The target is a serine/threonine kinase from Nostocales.

Target sequence: MNHPQQPREYDAVLGGNSPSPEGAAVLGGIEGVKLRLQNPDAKVRIAALEQAVNYGEQGLDLVIVCLNDESWNVEYAAYSLLKSRTEPTIKQILTEFDAPLKKYSTDYTSLRDCLALGKWKEADEETARVMLTVAKRDKEAWLDAEHIQNFSCKDIHIIDQLWVKYSNGHFGFSVQKRIYKMLGGTTKYNYKIWCKFGDYVGWRKGEKWLCYSDIEFDIRSSEGNLPLVGAVIGERIPPGWGEFGVPLWGLSPLLLRLVSCNI

Starting minibinder sequence: MTFNEALKLLHEAIDETKEKFKVENLLSTPGIYVNEKTGEVLFRFSPLKDQKDDIEYLDKRFEEKLEKKRKEEQ

Predicted structure:
């Protein structure tokens, strides 16, 4: 089980209209791999990819094609299989694959990798790091309200897109904003609505706000639980201060920036 | 004090500040940190330009509430 929750369409597709002949499922060699790479179930396609590497250059060509698969799970499985290769043509292919993530104010490949590997805590920490870098606040290690208010819309957009993509719509700033609005939230702060939001996204339990150390960084957590936003971004406290906890939306210019960036 | 105790005091100070300045929103980064072993609270608010006085008042009211709570715990 290498990835939390496959896309539901892939996992829940039952009774497809073309029951492939069972002979296709038992076909060996590269022809069997090619056939299984056409399967509508991404898990079957990933297993075929892992077998493809055993068939020399032809098998490797099949893996390369899967860098364009519609499922990010298959796409990233192919990427991972190719990343250890030393062939110059493969290195160039991966350079081109990563290039769109390097055309923003900073390099987003590390964030993509954390998310795709299900390293949710690391992804949240990387989100804070890239936001500090975009705002040119690495040294200060925190963002003030004006930095957030002027934060690059393009960079917020790619951060959200990555979170949404690799969590199958479970996490992301846009998911949090949608939930907040669904619960009656506006740009006018209301503590009762803020509490309902906290209960829904899993930042609050039993009428108490959770500390950062209580957050479960897991795909099974509440919808919209991640990324942690607001004051968690860039908060650096001297060693020995222990637990951190912040109200993520209550006074946050970040919510206003998400609105102004049309996130 | 615990994180949730500090958060409650913050929201009391927020409500008082909103009433004093007749504003519906306070626009500031809400950095609050609690060391639950020692009971120490650090906080840092970074207001937008138009609310510097409002947030300065919030800062003072929150500090006063923290001090009162610390004395009650002694």
């Amino acid at each position: 089980m290498n990835h939390p929750q496959q896309p539901r369409e892939y996992d829940a597709v039952l009774g497809g209209n073309s029951p492939s002949p069972e002979g296709a499922a038992v076909l060996g060699g590269i022809e069997g791999v090619k056939l299984r790479l056409q399967n509508p179930d991404a898990k079957v396609r990933i297993a075929a990819l892992e077998q493809a590497v055993n068939y020399g250059e032809q098998g490797l060509d099949l893996v390369i094609v899967c860098l364009n698969d519609e499922s990010w799970n298959v796409e990233y499985a192919a990427y991972s299989l190719l990343k250890s290769r030393t062939e110059p043509t493969i290195k160039q292919i991966l350079t081109e694959f990563d290039a769109p993530l390097k055309k923003y104010s900073t390099d987003y490949t590390s964030l993509r990798d954390c998310l795709a590997l299900g390293k949710w805590k690391e992804a949240d920490e990387e989100t804070a790091r890239v936001m500090l870098t975009v705002a040119k606040r690495d040294k200060e290690a925190w963002l003030d309200a004006e930095h957030i208010q002027n934060f690059s819309c393009k960079d917020i957009h790619i951060i959200d897109q990555l979170w949404v993509k690799y969590s199958n719509g479970h996490f992301g700033f846009s998911v949090q904003k949608r939930i907040y609005k669904m619960l009656g939230g506006t740009t006018k702060y209301n503590y009762k609505i803020w509490c309902k939001f906290g209960d829904y996204v899993g930042w609050r339990k039993g009428e108490k706000w959770l500390c950062y150390s209580d957050i479960e960084f897991d795909i099974r957590s509440s919808e919209g639980n991640l990324p942690l936003v607001g004051a968690v971004i860039g908060e650096r406290i001297p060693p020995g201060w222990g637990e951190f906890g912040v109200p993520l939306w209550g006074l946050s210019p970040l919510l206003l920036r998400l609105v102004s960036c049309n996130i | 004090m615990t994180f949730n105790e500090a958060l409650k005091l913050l929201h009391e100070a927020i409500d008082e500040t909103k009433e004093k300045f007749k504003v519906e929103n306070l626009l500031s980064t809400p950095g609050i940190y609690v060391n639950e072993k020692t009971g120490e609270v650090l906080f840092r608010f970074s207001p937008l330009k138009d609310q510097k006085d409002d947030i300065e008042y919030l800062d003072k009211r929150f500090e006063e509430k923290l001090e009162k709570k610390r004395k009650e715990e002694q």

All structures and effects on binding described here are computational predictions, not measurements.

## Mutant 1

The binder edits L10T, Y33F and L48M are predicted to impair binding. Helical L10 has no lasting contact, strand residue Y33 hydrogen-bonds to target E235 and rests against I237 and F244, and loop residue L48 meets target A145 and Q149. Phenylalanine lacks tyrosine's hydrogen-bonding hydroxyl, but the mutant cannot be placed reliably, so the cause is unresolved. The starting design is retained.

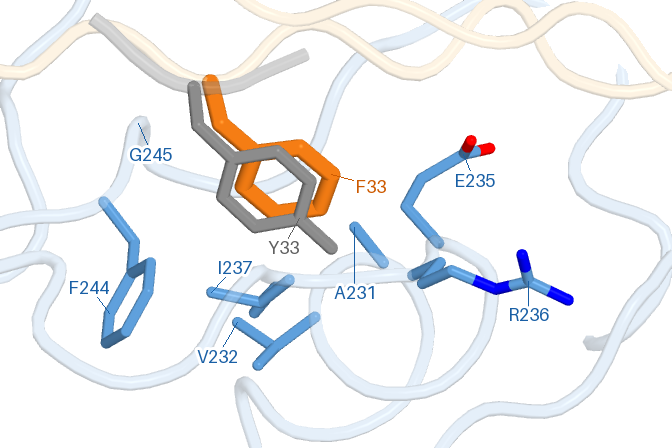
Y33F near target E235, I237 and F244, with the old side chain gray, the new one orange and target residues blue. Throughout, dashed lines are the polar contacts of just the one model drawn; the text goes by what most predictions agree on, which may be fewer bonds.

## Mutant 2

With L42K and R44S in the binder's second strand, predicted binding is essentially unchanged. The original residues lie against target W241 and W142, respectively, and neither replacement holds a contact. The binder shifts, and new interactions, including a backbone hydrogen bond from its L27 to target Y189, may compensate. Neither edit is kept.

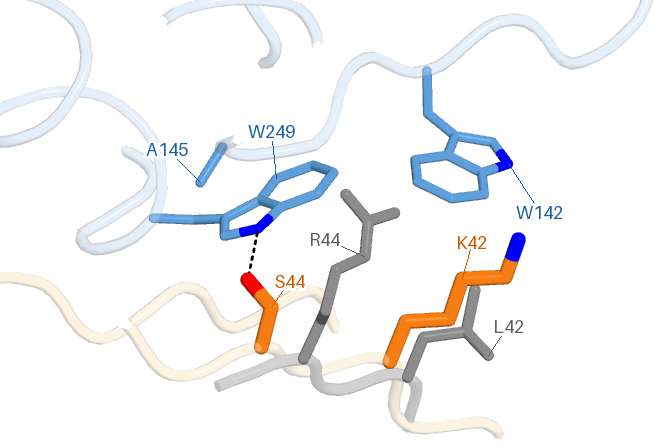
L42K and R44S near target W142, A145 and W249, with the old binder overlaid on the new pose.

## Mutant 3

P30F and G31H, in the first strand, are predicted to improve binding. Binder residue 30 trades target L251 for W249, while H31 grazes target W142, I233 and E235. The larger side chains may fill more space, and replacing proline and glycine may steady the strand. This becomes the best design so far.

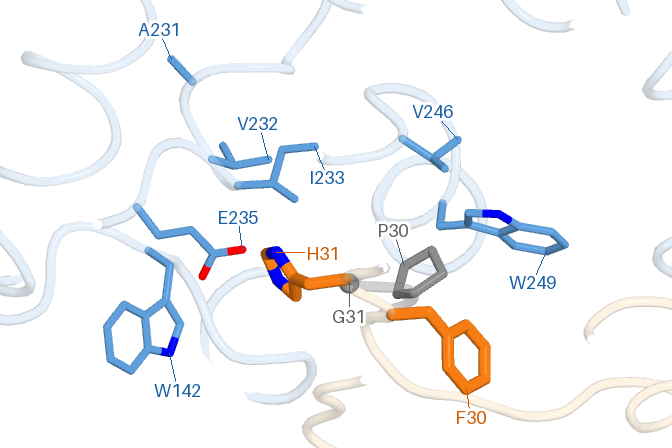
P30F and G31H near target W142, I233, E235 and W249.

## Mutant 4

Combining N25L, F30L and L42D gives a much poorer predicted binder. In the binder's loop, leucine cannot reproduce N25's hydrogen bonds to the target backbone at T187 and Y189. The pose shifts, residue 30 moves from target W249 to Y189, and D42 leaves target W241. Losing both polar anchoring and nonpolar contact is a plausible cause, and the edits are dropped.

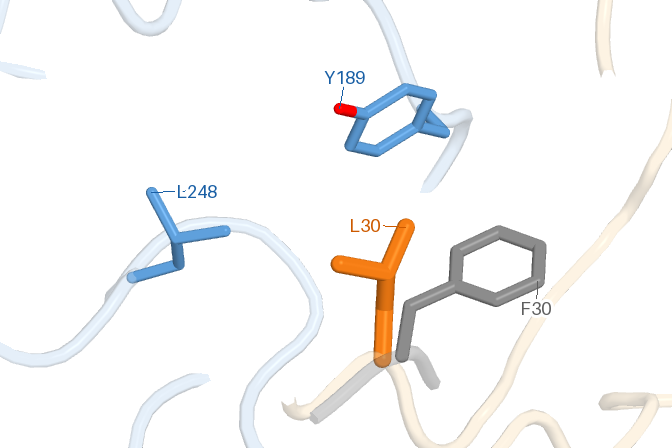
F30L near target Y189 and L248, with the old binder overlaid on the new pose.

## Mutant 5

E24D together with L42K is predicted to boost binding. The shorter acid in the binder's loop forms a salt bridge with target K188, which E24 only rests against in mutant 3. K42 preserves the contact with target W241, and lysine's long, positively tipped chain generally suits an aromatic ring. Either edit may contribute, and both enter the best design so far.

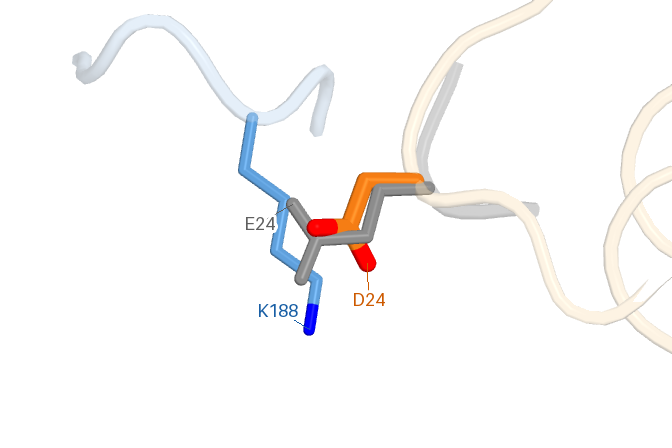
E24D beside target K188.

## Mutant 6

The mutant carrying L7M, T29V and K42N comes out far behind in the prediction. Binder residue 7, in the first helix, leaves target W209 for L248, and residue 29 moves from target D144 to A145. N42 still reaches target W241, though with a shorter, uncharged side chain. Weaker packing on these tryptophans could be responsible, but no edit is isolated and none is kept.

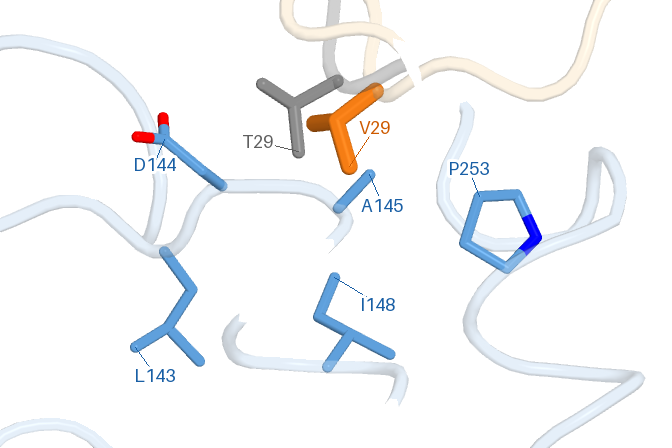
T29V near target D144, A145 and I148.

## Mutant 7

Predicted binding is reduced by H31P and K42E. Binder H31 lies against target G234, whereas proline only brushes I233. E42 stays on target W241, but a negative charge is generally a poorer partner for an aromatic face, which may explain the decline. Mutant 5 remains the best design so far.

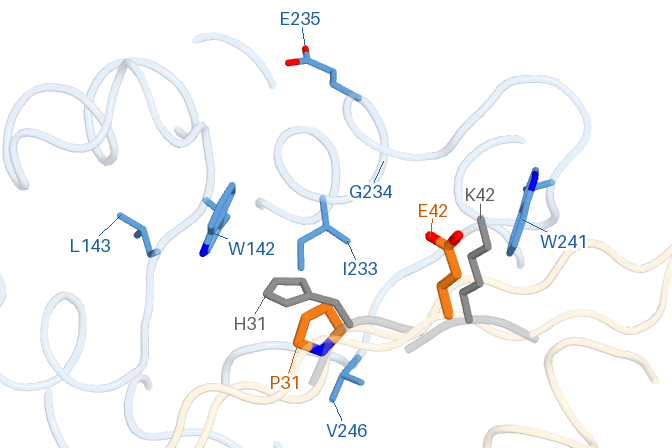
H31P and K42E near target I233, G234 and W241.

## Mutant 8

H11F, L27Y and P47G make a better predicted binder. In the helix, residue 11 gives up a hydrogen bond to target Y189 and settles against Y191 and W194, an aromatic setting that should suit phenylalanine. In the loop, Y27 retains the contact with target L256 and adds a hydrogen bond to the T187 backbone. Residue 47 only skims target A145 in either form. Although binder D24 loses its salt bridge, this is now the best design so far.

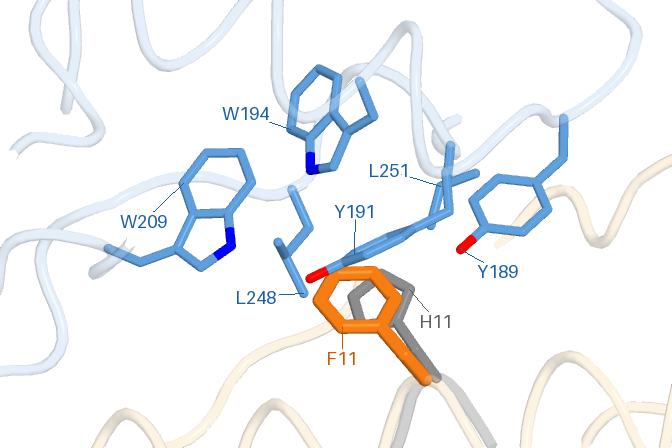
H11F among target Y189, Y191 and W194.

## Mutant 9

N4H, L10F and L26M are predicted to diminish binding. Binder H4 keeps asparagine's contact with target K208 but loses its hydrogen bond to the W209 backbone, and binder N25 loses its bond to target T187. F10 packs more closely on target L248, while M26, like leucine, hardly reaches L251. The added packing apparently fails to offset the lost bonds, so mutant 8 stands.

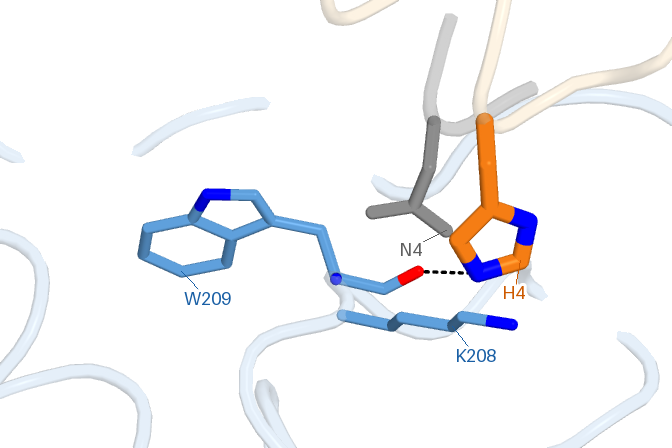
N4H beside target K208 and W209.

## Mutant 10

With L7K and F30M, predicted binding is sharply reduced. Binder L7 rests on target W209 and F244, and F30 on target L248 and L251. No dependable pose emerges for the mutant, but a charge at position 7 would plausibly be costly in such nonpolar surroundings. Both edits are discarded.

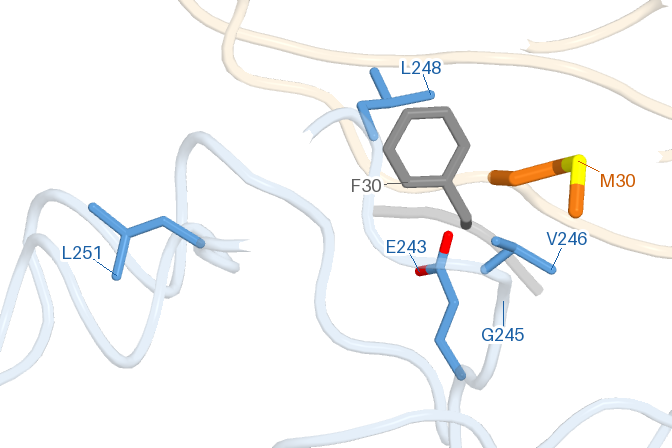
F30M near target L248 and L251.

## Mutant 11

The combination H31F, E40D and L48M comes out behind in the prediction. Binder F31 packs against target W142, I233 and G234 but lacks histidine's hydrogen bond to the I233 backbone. D40 remains on target W241, M48 loses target P253, and nearby binder S46 exchanges its bond to the target's A145 backbone for one to D144. These small losses may add up, and mutant 8 is retained.

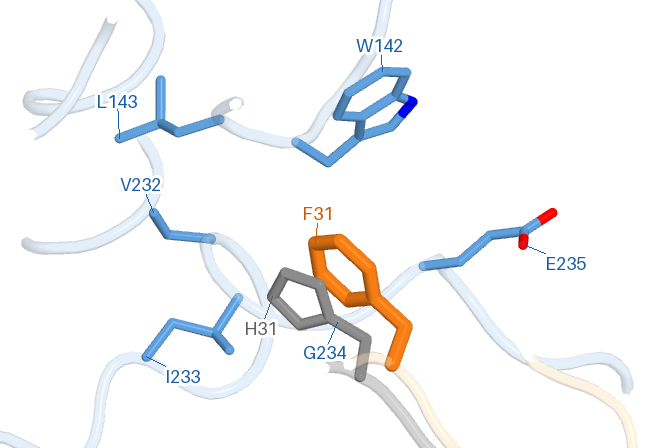
H31F near target W142, I233 and G234.

## Mutant 12

S28L with K42E is predicted to impair binding. Binder residue 28 still hydrogen-bonds to target L251 through the two backbones, which needs no particular side chain. E42 again places an acid against target W241. Its presence in mutant 7 as well casts suspicion on it, although binder K18 and D24 also lose contacts with target Y189. Neither edit is adopted.

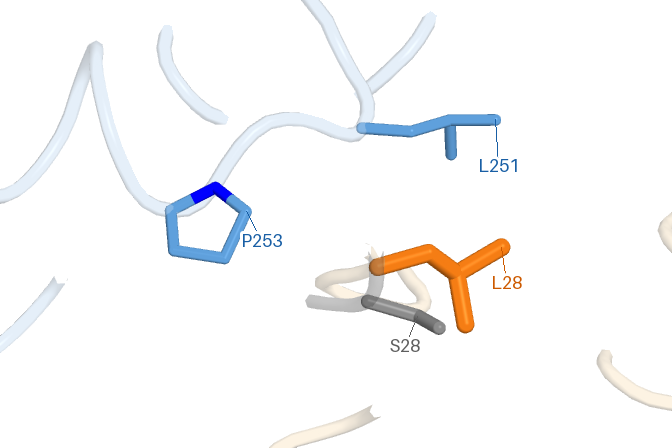
S28L beside target L251 and P253.

## Mutant 13

K42P, S46T and L48Y yield a far poorer predicted binder. Beforehand, binder K42 lies on target W241, S46 hydrogen-bonds to the target's A145 backbone, and L48 fits against target A145, Q149 and P253. The new pose is too uncertain to interpret, though proline could disrupt the second strand and the bulkier residues could crowd the target. The edits are set aside.

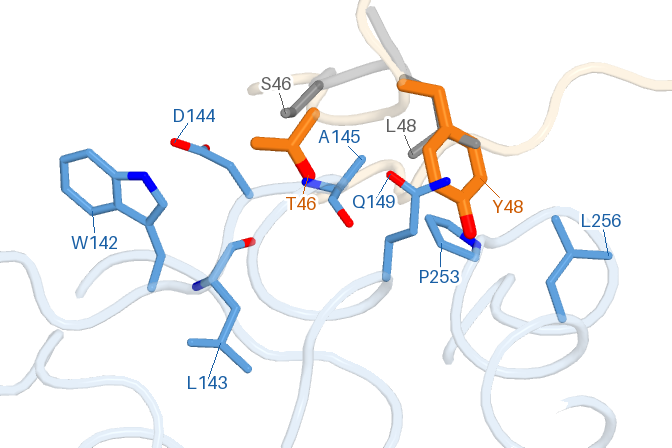
L48Y and S46T near target D144, A145, Q149 and P253, with the mutant overlaid on the earlier pose.

## Mutant 14

After F30A and H31P, predicted binding is about the same. Binder A30 loses most of the packing on target L248 and L251, and P31 trades the hydrogen bond to target I233 for contact with E235. New packing elsewhere, including binder I14 on target L251, may compensate. Evidently the rings at 30 and 31 are not indispensable, but mutant 8 remains the best design so far.

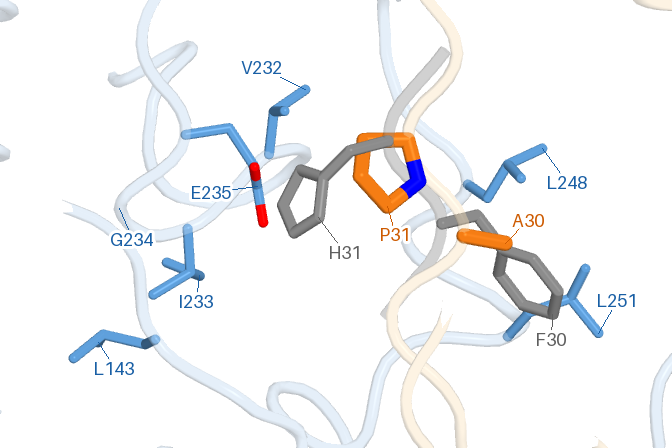
H31P and F30A near target I233, E235, L248 and L251.

## Mutant 15

T29G and K49I are predicted to diminish binding greatly. Binder T29 lightly touches target L143, D144, A145, I148 and P253, whereas glycine only grazes A145. Loop residue 49 has no persistent contact in either form. The direct changes hardly explain so large an effect, though glycine may loosen the strand. Both edits are dropped.

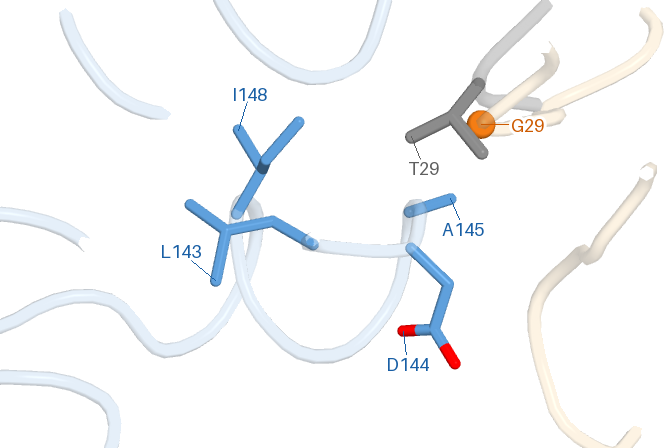
T29G near target L143, D144, A145 and I148.

## Mutant 16

The loop edits L26E and Y27H leave the mutant far behind in the prediction. Binder E26 gains a salt bridge with target K188 and hydrogen bonds to T187 and K188. H27 stays on target L256 but loses tyrosine's bond to the T187 backbone, while binder D24 leaves target K188 and F11 leaves target W194. The new polar contacts seem to come at the expense of the existing fit, and mutant 8 stands.

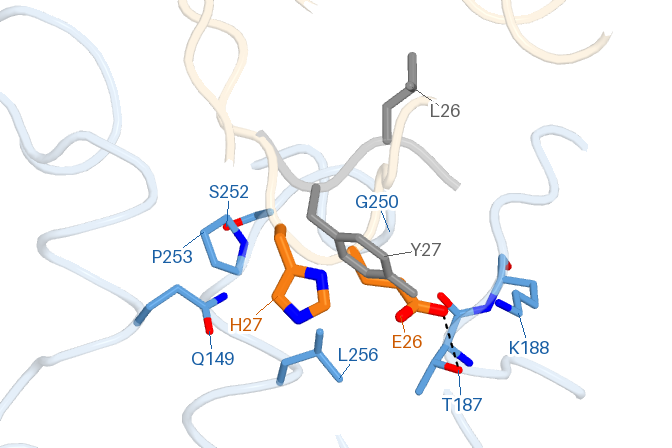
Y27H and L26E near target T187, K188 and L256.

## Mutant 17

Predicted binding is reduced with F3M, N4Y and F11W in the first helix. Binder M3 preserves contact with target C211 and F244, and W11 extends beyond target Y191 and W194 to Y189, W209 and L248. However, Y4, like H4 earlier, lacks the hydrogen bond to the target's W209 backbone, and binder R44 loses its salt bridge with target D144. These losses may outweigh the broader packing, and the edits are not kept.

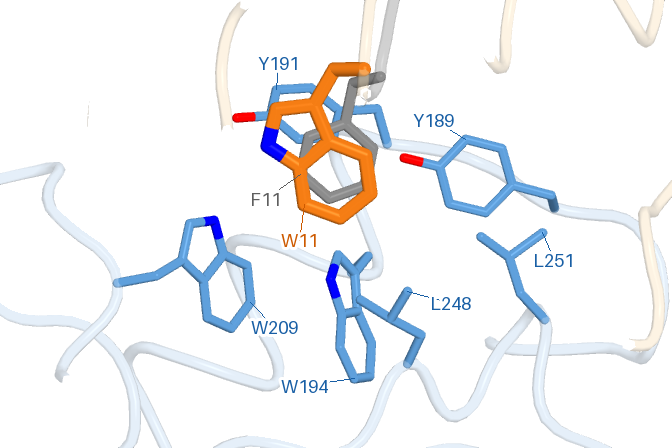
F11W among target Y189, Y191, W194, W209 and L248.

## Mutant 18

T29V, Y33F and E36K are predicted to improve binding. Binder V29 turns light contacts into packing on target D144, A145 and I148, plausibly helped by a methyl replacing the hydroxyl. F33 keeps target I237 but loses the hydrogen bond to E235. Loop residue 36, previously unengaged, now hydrogen-bonds to target S213. T29V and Y33F each appear in an earlier, poorer predicted binder, so their effects may depend on the accompanying edits. All three are carried forward.

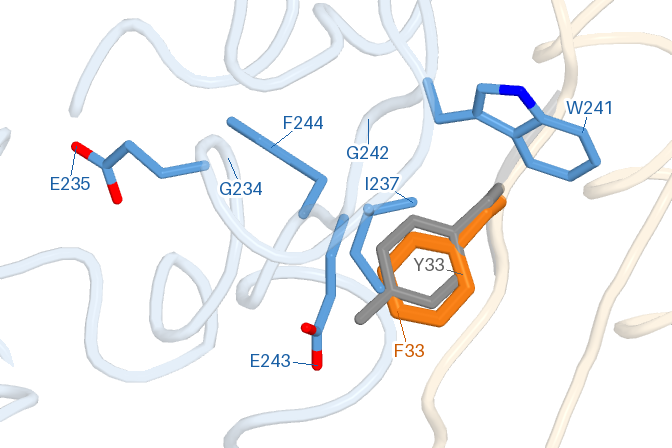
Y33F near target E235, I237 and F244.

## The final design

Mutant 18 is the best design overall and a far better predicted binder than the start, with a confidently modelled interface. It carries H11F, E24D, L27Y, T29V, P30F, G31H, Y33F, E36K, L42K and P47G.

Final sequence: MTFNEALKLLFEAIDETKEKFKVDNLYSVFHIFVNKKTGEVKFRFSGLKDQKDDIEYLDKRFEEKLEKKRKEEQ

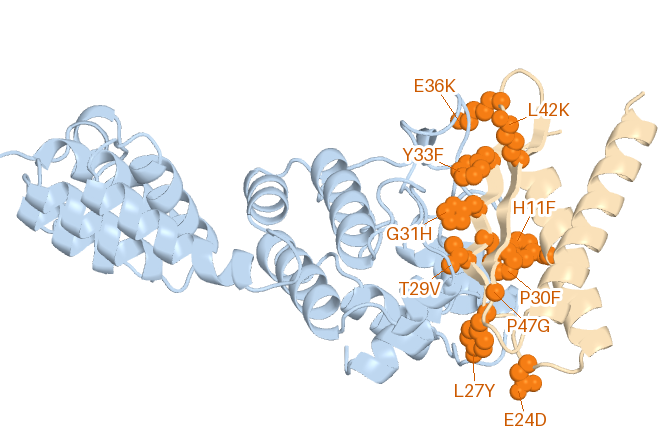
The final complex, with the target pale blue, the binder pale orange and the changed side chains as orange spheres.

Because edits always come in groups, preferences at single positions are inferences. The predictions favor a helix presenting nonpolar F3, L7, F11 and I14 to the target's largely aromatic surface of F244, W209, Y191 and Y189. They also favor polar groups that reach the target backbone: binder N4 to W209, N25 and Y27 to T187, and S46 to A145, with binder D24 beside target K188.

Along the binder's strands, the favored arrangement places compact V29 against target A145 and I148, F33 against I237, and long, basic K42 against W241. In the adjoining loops, binder K36 reaches target S213, and L48 fits against target A145 and P253. Binder F30 and H31 are useful but replaceable as a pair.

The predictions disfavor mutants that replace binder N4, L7, N25 or L48, put glycine at 29, or put an acid, asparagine or proline at 42. Added contacts tend not to improve predicted binding when they come at the cost of these anchors.